User: I have an antibody Fv and its target, the head decoration protein of Negativicoccus succinicivorans.

Target: MNLVNKNVGSAAWETLLAGNFPVKTRTITLKKPDKEILFGSAIGLATADKKGALVSKAASDGTEKVYGILLHDVAVADADVPAVVAVTGEFVQDHIIFADGTKADDVRLQAEDRNIYLRKLVNVDKGEK

Starting design: VH: QVQLQESGPGLVKPSETLSVTCTVSGGSIDIDIYRNGWIRQPPGKGLEWIGSILFGVPLNYNPSLKSRVTISVDTSKNQFSLKLSSVTAADTAVYYCARFMSFLPRSPTRRLVNVLEHWGQGTLVTVSS VL: DIQMTQSPSTLSASVGDSVTITCRASQSISDALAWYQQKPGKAPKLLIYKASDLASGVPSRFSGSGSGTEFTLTISSLQPDDFATYYCQQSFRNRTTFGQGTKLEIK

Predicted starting complex, target first:
């Protein structure tokens, strides 16, 4: 894990981070993805089987809470797949993806209890868009 | 600066398992945000992607090879290895390890794009009786 | 899967010429296209990414253009060092595919 990795050759990684809080990663199992899940998606873990899904405030199985932030794209698959998530860090909230109807404010305090900080940056419109 | 170096057996008999190891220097494969991977090139032929690793975790495999490919990681040696089972003469190739650069495209899609920024020098593995 | 088709397969040119190599994708890949140069016995070297952005240390006589399904690599004022094989590459949706290559030979 790198704090702010200045040797990084990945512009996508740099646009996701909003600060220097240490990033730790874990491998999880994503529940069979029936839709593409993109880099920067908020992932929750279902309590029953610890399998990941896109965070939705409408869920009640544990995936309404943020566990981590997905660090790569995941394609549609016919089985559960491994995924790498950041489980700590400071992230630009506008670059985090949730299920429809869910926003950073719905999960902010819960995410902070896990050292996941969703930041609203002044001048969030960077040159990448 | 990160450097990659392949080492392999040179010669493998048909039906056996081909094994190639990539040693990474100048960075750590379990804490760097770089995506690494394997590419091969049969003599006189084009390039074929085999699979990739992120944060020391094997994530994606070429579907045409997936049933025969295992990628493993030894974080204590800062190495990752490719094993290809049940080889035939068609698996004779130069095997490269490489480091990707990841970025978001200019388009409205947020899908990551991965390009191969740094390559090892390659190691030839011949499958022959 | 997205197939990448390069043309021509082989191209002969003289030092000082300008040449263009084309790469077509079987479906739109936006600007997610890279170009590589490979000399005999050597690993490929990244030239261009995002269809048109030059990699570090690549001379400005190399240029790329295109979006969607059709892309070009242009090499102006060819130097002796430019005679090599060129590959295009996409990794849209976590799958990396290469074109079959274009060999640029000295006339």
């Amino acid at each position: 894990m790198n704090l702010v990795n200045k040797n990084v050759g990945s512009a996508a990684w740099e646009t996701l981070l909003a600060g220097n809080f240490p990033v730790k990663t874990r491998t999880i199992t994503l529940k069979k993805p029936d839709k593409e899940i993109l880099f920067g998606s908020a992932i929750g873990l279902a309590t029953a089987d610890k399998k990941g899904a896109l965070v939705s405030k409408a869920a009640s199985d544990g995936t309404e809470k943020v566990y981590g932030i997905l660090l790569h794209d995941v394609a549609v698959a016919d089985a559960d797949v491994p995924a790498v998530v950041a489980v700590t860090g400071e992230f630009v909230q506008d670059h985090i993806i949730f299920a429809d109807g869910t926003k950073a404010d719905d999960v902010r305090l819960q995410a902070e209890d896990r050292n996941i900080y969703l930041r609203k940056l002044v001048n969030v419109d960077k040159g990448e868009k | 600066q990160v450097q990659l170096q392949e080492s392999g057996p040179g010669l493998v008999k048909p039906s056996e398992t081909l094994s190639v190891t990539c040693t990474v220097s100048g960075g750590s494969i379990d804490i760097d945000i770089y995506r690494n991977g394997w590419i091969r090139q049969p003599p006189g032929k084009g390039l074929e992607w085999i699979g990739s690793i992120l944060f020391g975790v094997p994530l994606n495999y070429n579907p045409s090879l997936k049933s025969r490919v295992t990628i493993s990681v030894d974080t204590s040696k800062n190495q990752f290895s490719l094993k290809l089972s049940s080889v035939t003469a068609a698996d004779t190739a130069v095997y490269y390890c490489a480091r990707f650069m990841s970025f978001l495209p200019r388009s409205p899609t947020r899908r990551l794009v991965n390009v191969l920024e740094h390559w090892g020098q390659g190691t030839l593995v011949t499958v022959s009786s | 899967d997205i197939q990448m088709t390069q043309s021509p397969s082989t191209l002969s040119a003289s030092v000082g010429d300008s040449v263009t190599i084309t790469c077509r994708a079987s479906q739109s890949i936006s600007d997610a296209l890279a170009w590589y140069q490979q000399k005999p016995g050597k690993a490929p070297k990244l030239l261009i990414y995002k269809a048109s952005d030059l990699a570090s240390g690549v001379p400005s006589r190399f240029s790329g253009s295109g979006s969607g399904t059709e892309f070009t690599l242009t090499i102006s004022s060819l130097q002796p060092d430019d005679f090599a094989t060129y590959y295009c590459q996409q990794s849209f949706r976590n799958r990396t595919t290469f074109g079959q290559g274009t060999k640029l030979e000295i006339k």

Where do they meet?

Reply: The site spans the target's Gly9 to Thr15, a patch around Leu71, His72, Asp73 and Val84, and outlying Glu36, Phe39 and His95. Numbering is sequential along each chain, not an antibody scheme, and residues without a heavy-chain or light-chain label are the target's. All structures and binding effects here are computed predictions, not measurements.

User: The first step is heavy-chain p.Ile31Met + p.Leu59Val + p.Ser102Arg. What happens?

Reply: Heavy-chain Ile31 has no steady contact, heavy-chain Leu59 touches His72, and heavy-chain Ser102, in CDR-H3, makes backbone hydrogen bonds to Ser10, Ala11 and Ala12. The variant is inferior by the score and is dropped. The arginine keeps the Ala12 bond and reaches Leu71's backbone, but the pose shifts and the other bonds go, which may be the cost.

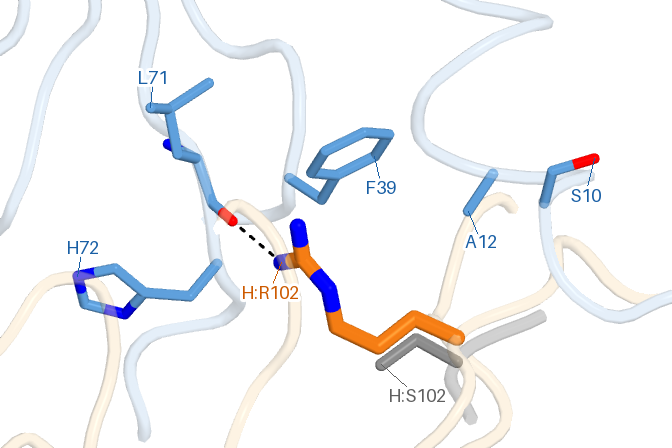
Heavy-chain p.Ser102Arg near Ser10, Ala12 and Leu71, with the old side chain gray, the new one orange and target residues blue. Only one of the repeated predictions is pictured each time, with dashes for its possible hydrogen bonds; a bond that most other predictions lack is treated as absent in the text.

User: What about heavy-chain p.Gly56Ser + p.Pro58Ile + p.Phe100Asp?

Reply: None of the old residues steadily touches the target. This version is superior by the score and becomes the best design so far. In a shifted pose, heavy-chain Ile58 of CDR-H2 lies against His72, Pro82, Ala83 and Val84. A branched hydrocarbon plausibly suits that largely nonpolar patch, though the mutations are not tested separately.

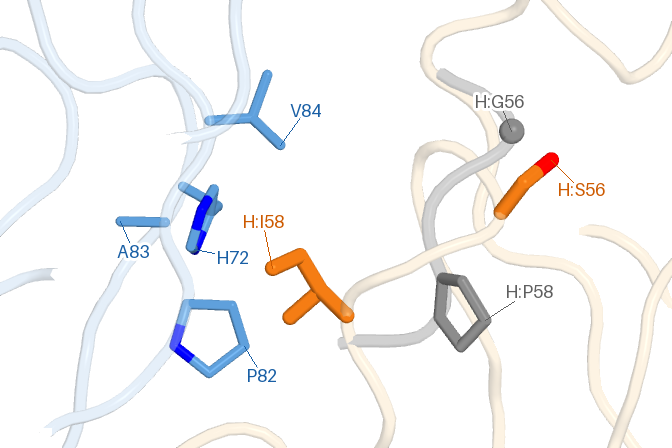
Heavy-chain p.Pro58Ile + p.Gly56Ser with His72, Pro82, Ala83 and Val84.

User: And heavy-chain p.Phe103Thr + p.Leu112Tyr with light-chain p.Tyr49Ile?

Reply: Heavy-chain Phe103 covers Val8, Ser10 and Ala11. Heavy-chain Leu112 touches Phe39 and His72 and bonds through its backbone to Asp73, while light-chain Tyr49 meets Val8 and Gly9. By the score, the result is far inferior, with no reliable pose. Disturbing all these contacts together may be too much.

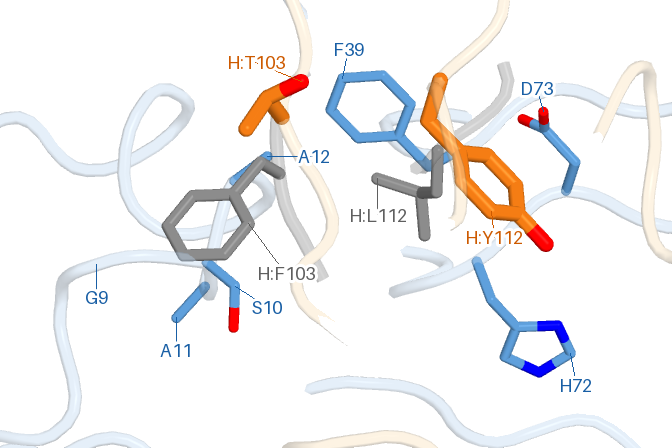
Heavy-chain p.Leu112Tyr + p.Phe103Thr with Ser10, Ala11, Phe39, His72 and Asp73.

User: How does heavy-chain p.Gly26Tyr + p.Phe55Tyr + p.Ser102Phe fare?

Reply: Heavy-chain Gly26 grazes Val4, heavy-chain Phe55 rests on Leu71 and Val84, and heavy-chain Ser102 bonds to Ala12's backbone. The score rates this superior, so it carries forward. Heavy-chain Tyr55 keeps the ring contacts, adds Trp13 and His72, and hydrogen-bonds to Trp13 and Leu71's backbone. Its hydroxyl probably anchors the ring, although heavy-chain Phe102, now against Gly9 and Ala12, may contribute.

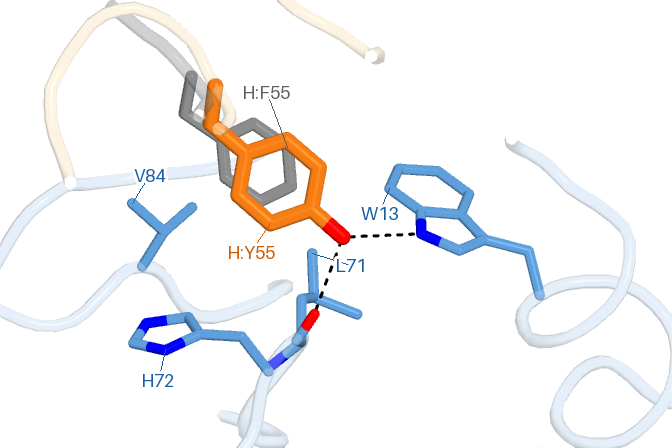
Heavy-chain p.Phe55Tyr among Trp13, Leu71, His72 and Val84.

User: Next is heavy-chain p.Ile33Thr + p.Tyr34Thr + p.Tyr55Met.

Reply: In CDR-H1, heavy-chain Ile33 brushes Gly9 and heavy-chain Tyr34 covers Val8 and Gly9; heavy-chain Tyr55 holds its hydrogen bonds. The outcome is far inferior by the score. The pose moves, and the methionine retains only Leu71 and Val84. Heavy-chain Thr33 reaches Trp13, but apparently cannot make up for the lost rings and bonds.

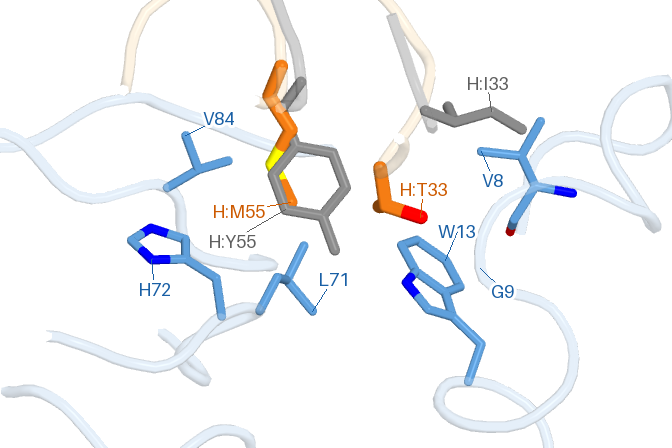
Heavy-chain p.Tyr55Met + p.Ile33Thr with Gly9, Trp13, Leu71 and Val84.

User: What comes of heavy-chain p.Val57Ile + p.Leu104Asn + p.Arg111Asn?

Reply: Heavy-chain Val57 skims Thr27 and Val84, heavy-chain Leu104 touches Thr15 and Phe39, and heavy-chain Arg111 forms a salt bridge with Glu36. This set proves far inferior by the score, and no dependable pose emerges. Asparagine offers neither leucine's greasy surface nor arginine's charge, so either loss could matter.

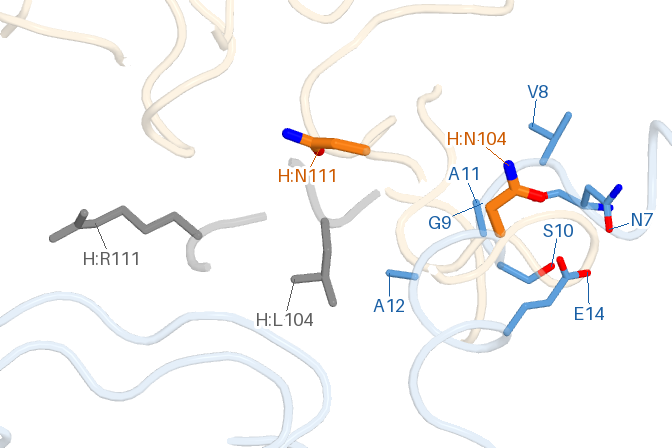
Heavy-chain p.Arg111Asn + p.Leu104Asn, laid onto the earlier design's pose, with the target's Asn7 to Ala12 and Glu14.

User: And heavy-chain p.Tyr34Phe + p.Tyr55Leu?

Reply: The first tyrosine covers Val8 and Gly9, and the second bonds to Trp13 and Leu71. The score marks the pair inferior. With the pose shifted, the phenylalanine has no lasting contact and the leucine keeps only Val84. Both hydroxyls are gone, and nonpolar bulk alone seems a poor substitute.

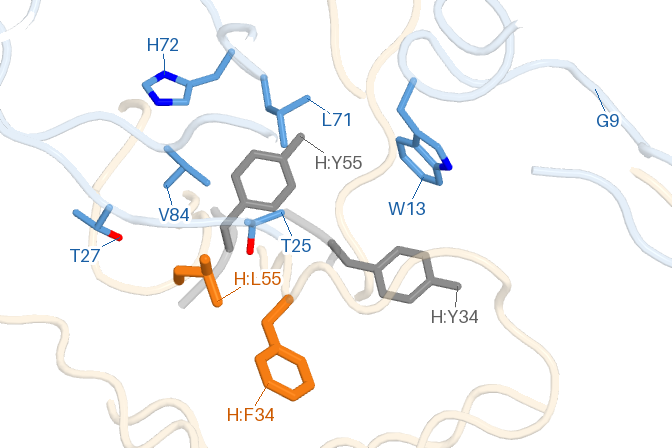
Heavy-chain p.Tyr55Leu + p.Tyr34Phe with Gly9, Trp13, Leu71 and Val84.

User: What of heavy-chain p.Ile58Met + p.Asp100His + p.Glu117Met?

Reply: Heavy-chain Ile58 sits on the patch around Pro82, heavy-chain Asp100 grazes Gly9, and heavy-chain Glu117 touches Val8. The design comes out far inferior by the score. No replacement holds a contact, the pose changes, and heavy-chain Tyr55 loses its hydrogen bonds. Perhaps flexible methionine braces CDR-H2 less well than isoleucine.

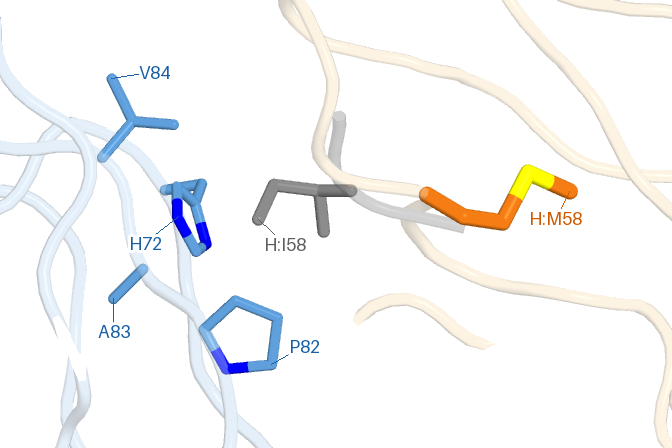
Heavy-chain p.Ile58Met with His72, Pro82, Ala83 and Val84.

User: Then comes heavy-chain p.Tyr34Asp + p.Tyr55Val + p.Ile58Pro.

Reply: The old residues cover Val8 and Gly9, Trp13 and Leu71, and the Pro82 patch, respectively. By the score this is far inferior, and the binder cannot be placed with confidence. It probably strips away too much packing surface at once.

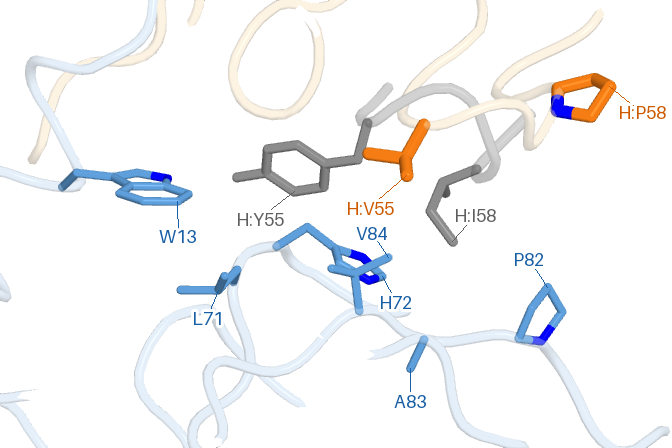
Heavy-chain p.Tyr55Val + p.Ile58Pro, laid onto the earlier design's pose, with Trp13, Leu71, Pro82 and Val84.

User: How about heavy-chain p.Tyr55Arg + p.Val57Ile?

Reply: The tyrosine bonds to Trp13 and Leu71, while the valine only skims Thr27 and Val84. The score puts the variant far inferior to the best design so far. In a new pose, the arginine bonds to Thr25 instead, and heavy-chain Ile57 takes over the Pro82 patch as heavy-chain Ile58 loses most of it. These new contacts seem worth less than those they displace.

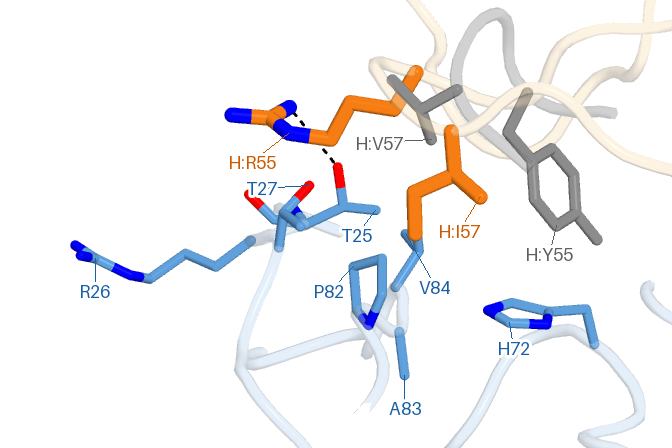
Heavy-chain p.Tyr55Arg + p.Val57Ile with Thr25, Thr27, Pro82 and Val84.

User: And heavy-chain p.Asn60Tyr with light-chain p.Asn94Gly?

Reply: The heavy-chain asparagine, in CDR-H2, has no steady contact, and the light-chain one, in CDR-L3, just reaches Asp73. Superior by the score, this becomes the best design so far. The tyrosine only brushes His72 and Asp73, the glycine has no steady partner, and some CDR-H3 packing is lost, so contacts do not explain the gain.

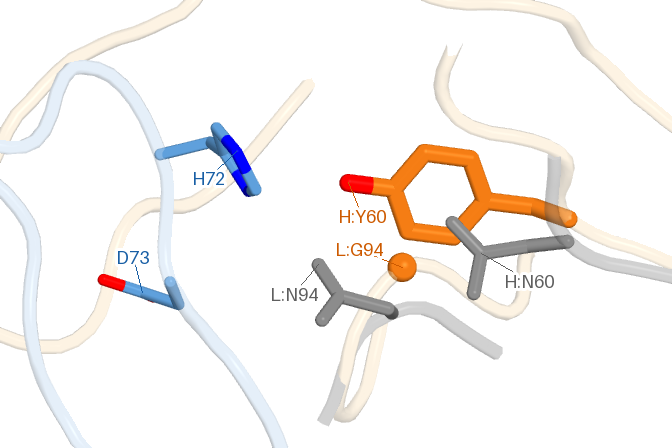
Heavy-chain p.Asn60Tyr and light-chain p.Asn94Gly with His72 and Asp73.

User: What does heavy-chain p.Leu54Ile + p.Tyr60Asn + p.Leu112Ile do?

Reply: All three old residues touch His72, the tyrosine only lightly, and heavy-chain Leu112 also meets Phe39 and Asp73. The change is far inferior by the score. Heavy-chain Ile54 keeps His72, but heavy-chain Asn60 and Ile112 lose it. Isoleucine branches nearer the backbone than leucine and may fit less well, though undoing the tyrosine could also count.

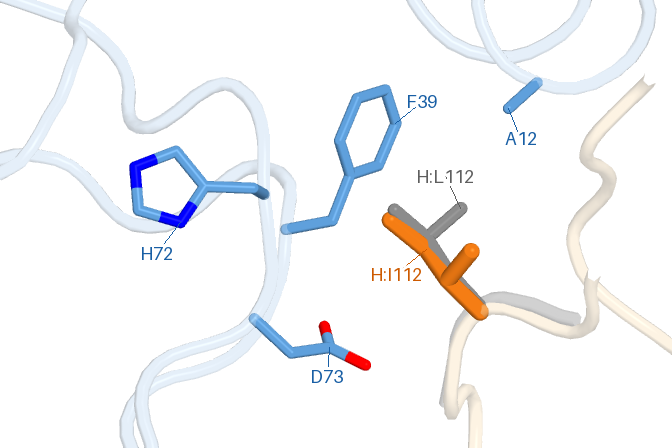
Heavy-chain p.Leu112Ile with Phe39, His72 and Asp73.

User: Consider heavy-chain p.Phe103Arg + p.Glu117Arg with light-chain p.Arg93His.

Reply: Heavy-chain Phe103 now grazes Ala11 and Ala12, heavy-chain Glu117 has no steady contact, and light-chain Arg93 brushes Glu36 and Ala75. The score finds this far inferior. Yet heavy-chain Arg103 settles against Ala11, and the histidine against Glu36 and Ala75. Contacts give no explanation, but the altered charges might be responsible.

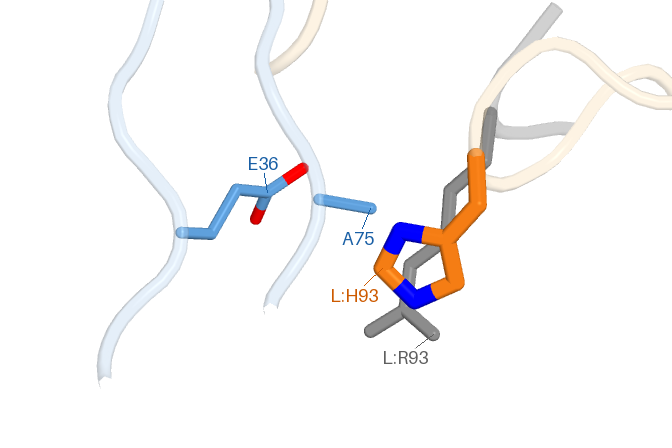
Light-chain p.Arg93His with Glu36 and Ala75.

User: And heavy-chain p.Tyr55Arg + p.Arg111Asp + p.Leu112Tyr?

Reply: The old residues supply the bonds to Trp13 and Leu71, the Glu36 salt bridge, and the contacts with Phe39, His72 and Asp73. This combination is far inferior by the score and lacks a trustworthy pose. Aspartate would be expected to repel Glu36, but the other mutations could be equally damaging.

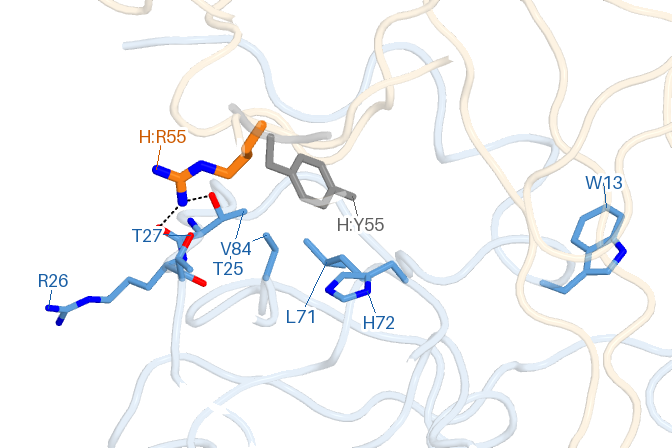
Heavy-chain p.Tyr55Arg with Trp13, Thr25, Leu71 and Val84.

User: What follows from heavy-chain p.Tyr34Leu + p.Phe103Asn + p.Thr109Leu?

Reply: The tyrosine lies on Gly9, the phenylalanine grazes Ala11 and Ala12, and the threonine has no steady partner. By the score, the variant is far inferior. Heavy-chain Leu34 loses Gly9, heavy-chain Asn103 skims Ser10 to Ala12, and heavy-chain Leu109 just reaches Leu38. Flat rings may suit this stretch of small target residues better.

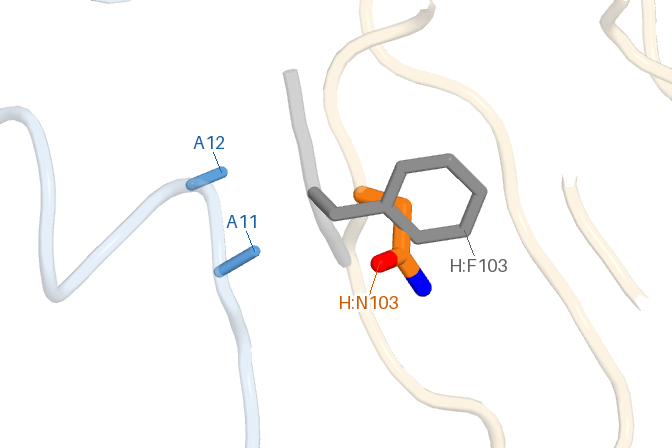
Heavy-chain p.Phe103Asn with Ala11 and Ala12.

User: How does heavy-chain p.Ile58Lys + p.Leu104Ile turn out?

Reply: The isoleucine touches His72, Pro82 and Val84, and the leucine touches Thr15. The pair ranks far inferior by the score. The lysine keeps only His72, while heavy-chain Ile104 trades Thr15 for Phe39. A charged side chain probably suits the nonpolar patch poorly.

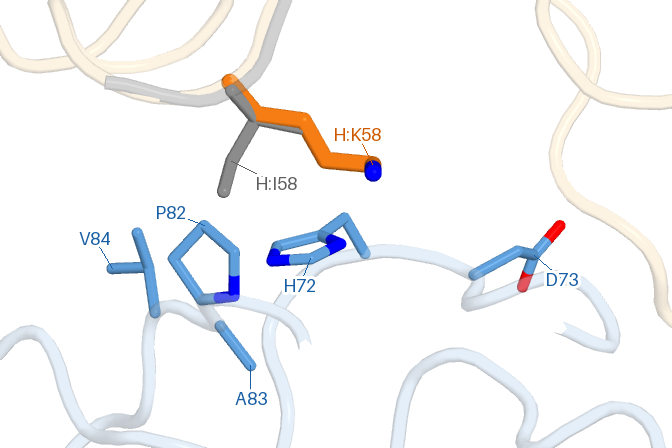
Heavy-chain p.Ile58Lys with His72, Pro82 and Val84.

User: Which design is best overall?

Reply: The one carrying heavy-chain p.Gly26Tyr + p.Phe55Tyr + p.Gly56Ser + p.Pro58Ile + p.Asn60Tyr + p.Phe100Asp + p.Ser102Phe and light-chain p.Asn94Gly. It is far superior to the start by the score, with a confidently predicted interface.

Final design: VH: QVQLQESGPGLVKPSETLSVTCTVSYGSIDIDIYRNGWIRQPPGKGLEWIGSILYSVILYYNPSLKSRVTISVDTSKNQFSLKLSSVTAADTAVYYCARDMFFLPRSPTRRLVNVLEHWGQGTLVTVSS VL: DIQMTQSPSTLSASVGDSVTITCRASQSISDALAWYQQKPGKAPKLLIYKASDLASGVPSRFSGSGSGTEFTLTISSLQPDDFATYYCQQSFRGRTTFGQGTKLEIK

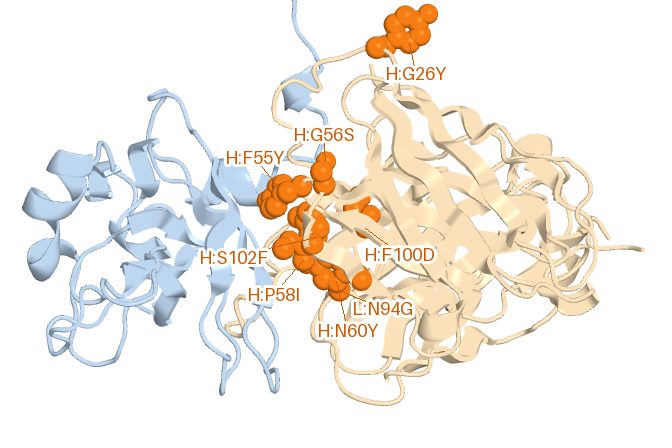
The whole final complex, with the target pale blue, the binder pale orange and side chains that differ from the start as orange spheres.

User: What does this target want from a binder?

Reply: In CDR-H2, the predictions favor heavy-chain Tyr55, whose ring packs while it hydrogen-bonds to Trp13 and Leu71, heavy-chain Ile58 as a branched hydrocarbon on Pro82 and Val84, and heavy-chain Leu54 against His72. In CDR-H1, they favor the ring of heavy-chain Tyr34 over Gly9.

In CDR-H3, they favor a backbone bond from heavy-chain Phe102 to Ala12 and nonpolar heavy-chain Leu104 on Thr15. Heavy-chain Arg110 bonds to His95's backbone, heavy-chain Arg111 offers Glu36 a positive charge, and heavy-chain Leu112 fits against Phe39, His72 and Asp73.

They argue against removing the rings at heavy-chain 34, 55 and 103, putting flexible or charged residues at heavy-chain 58, losing the Glu36 salt bridge, or reshaping heavy-chain Leu112. Because mutations always come in groups, each of these preferences remains an inference.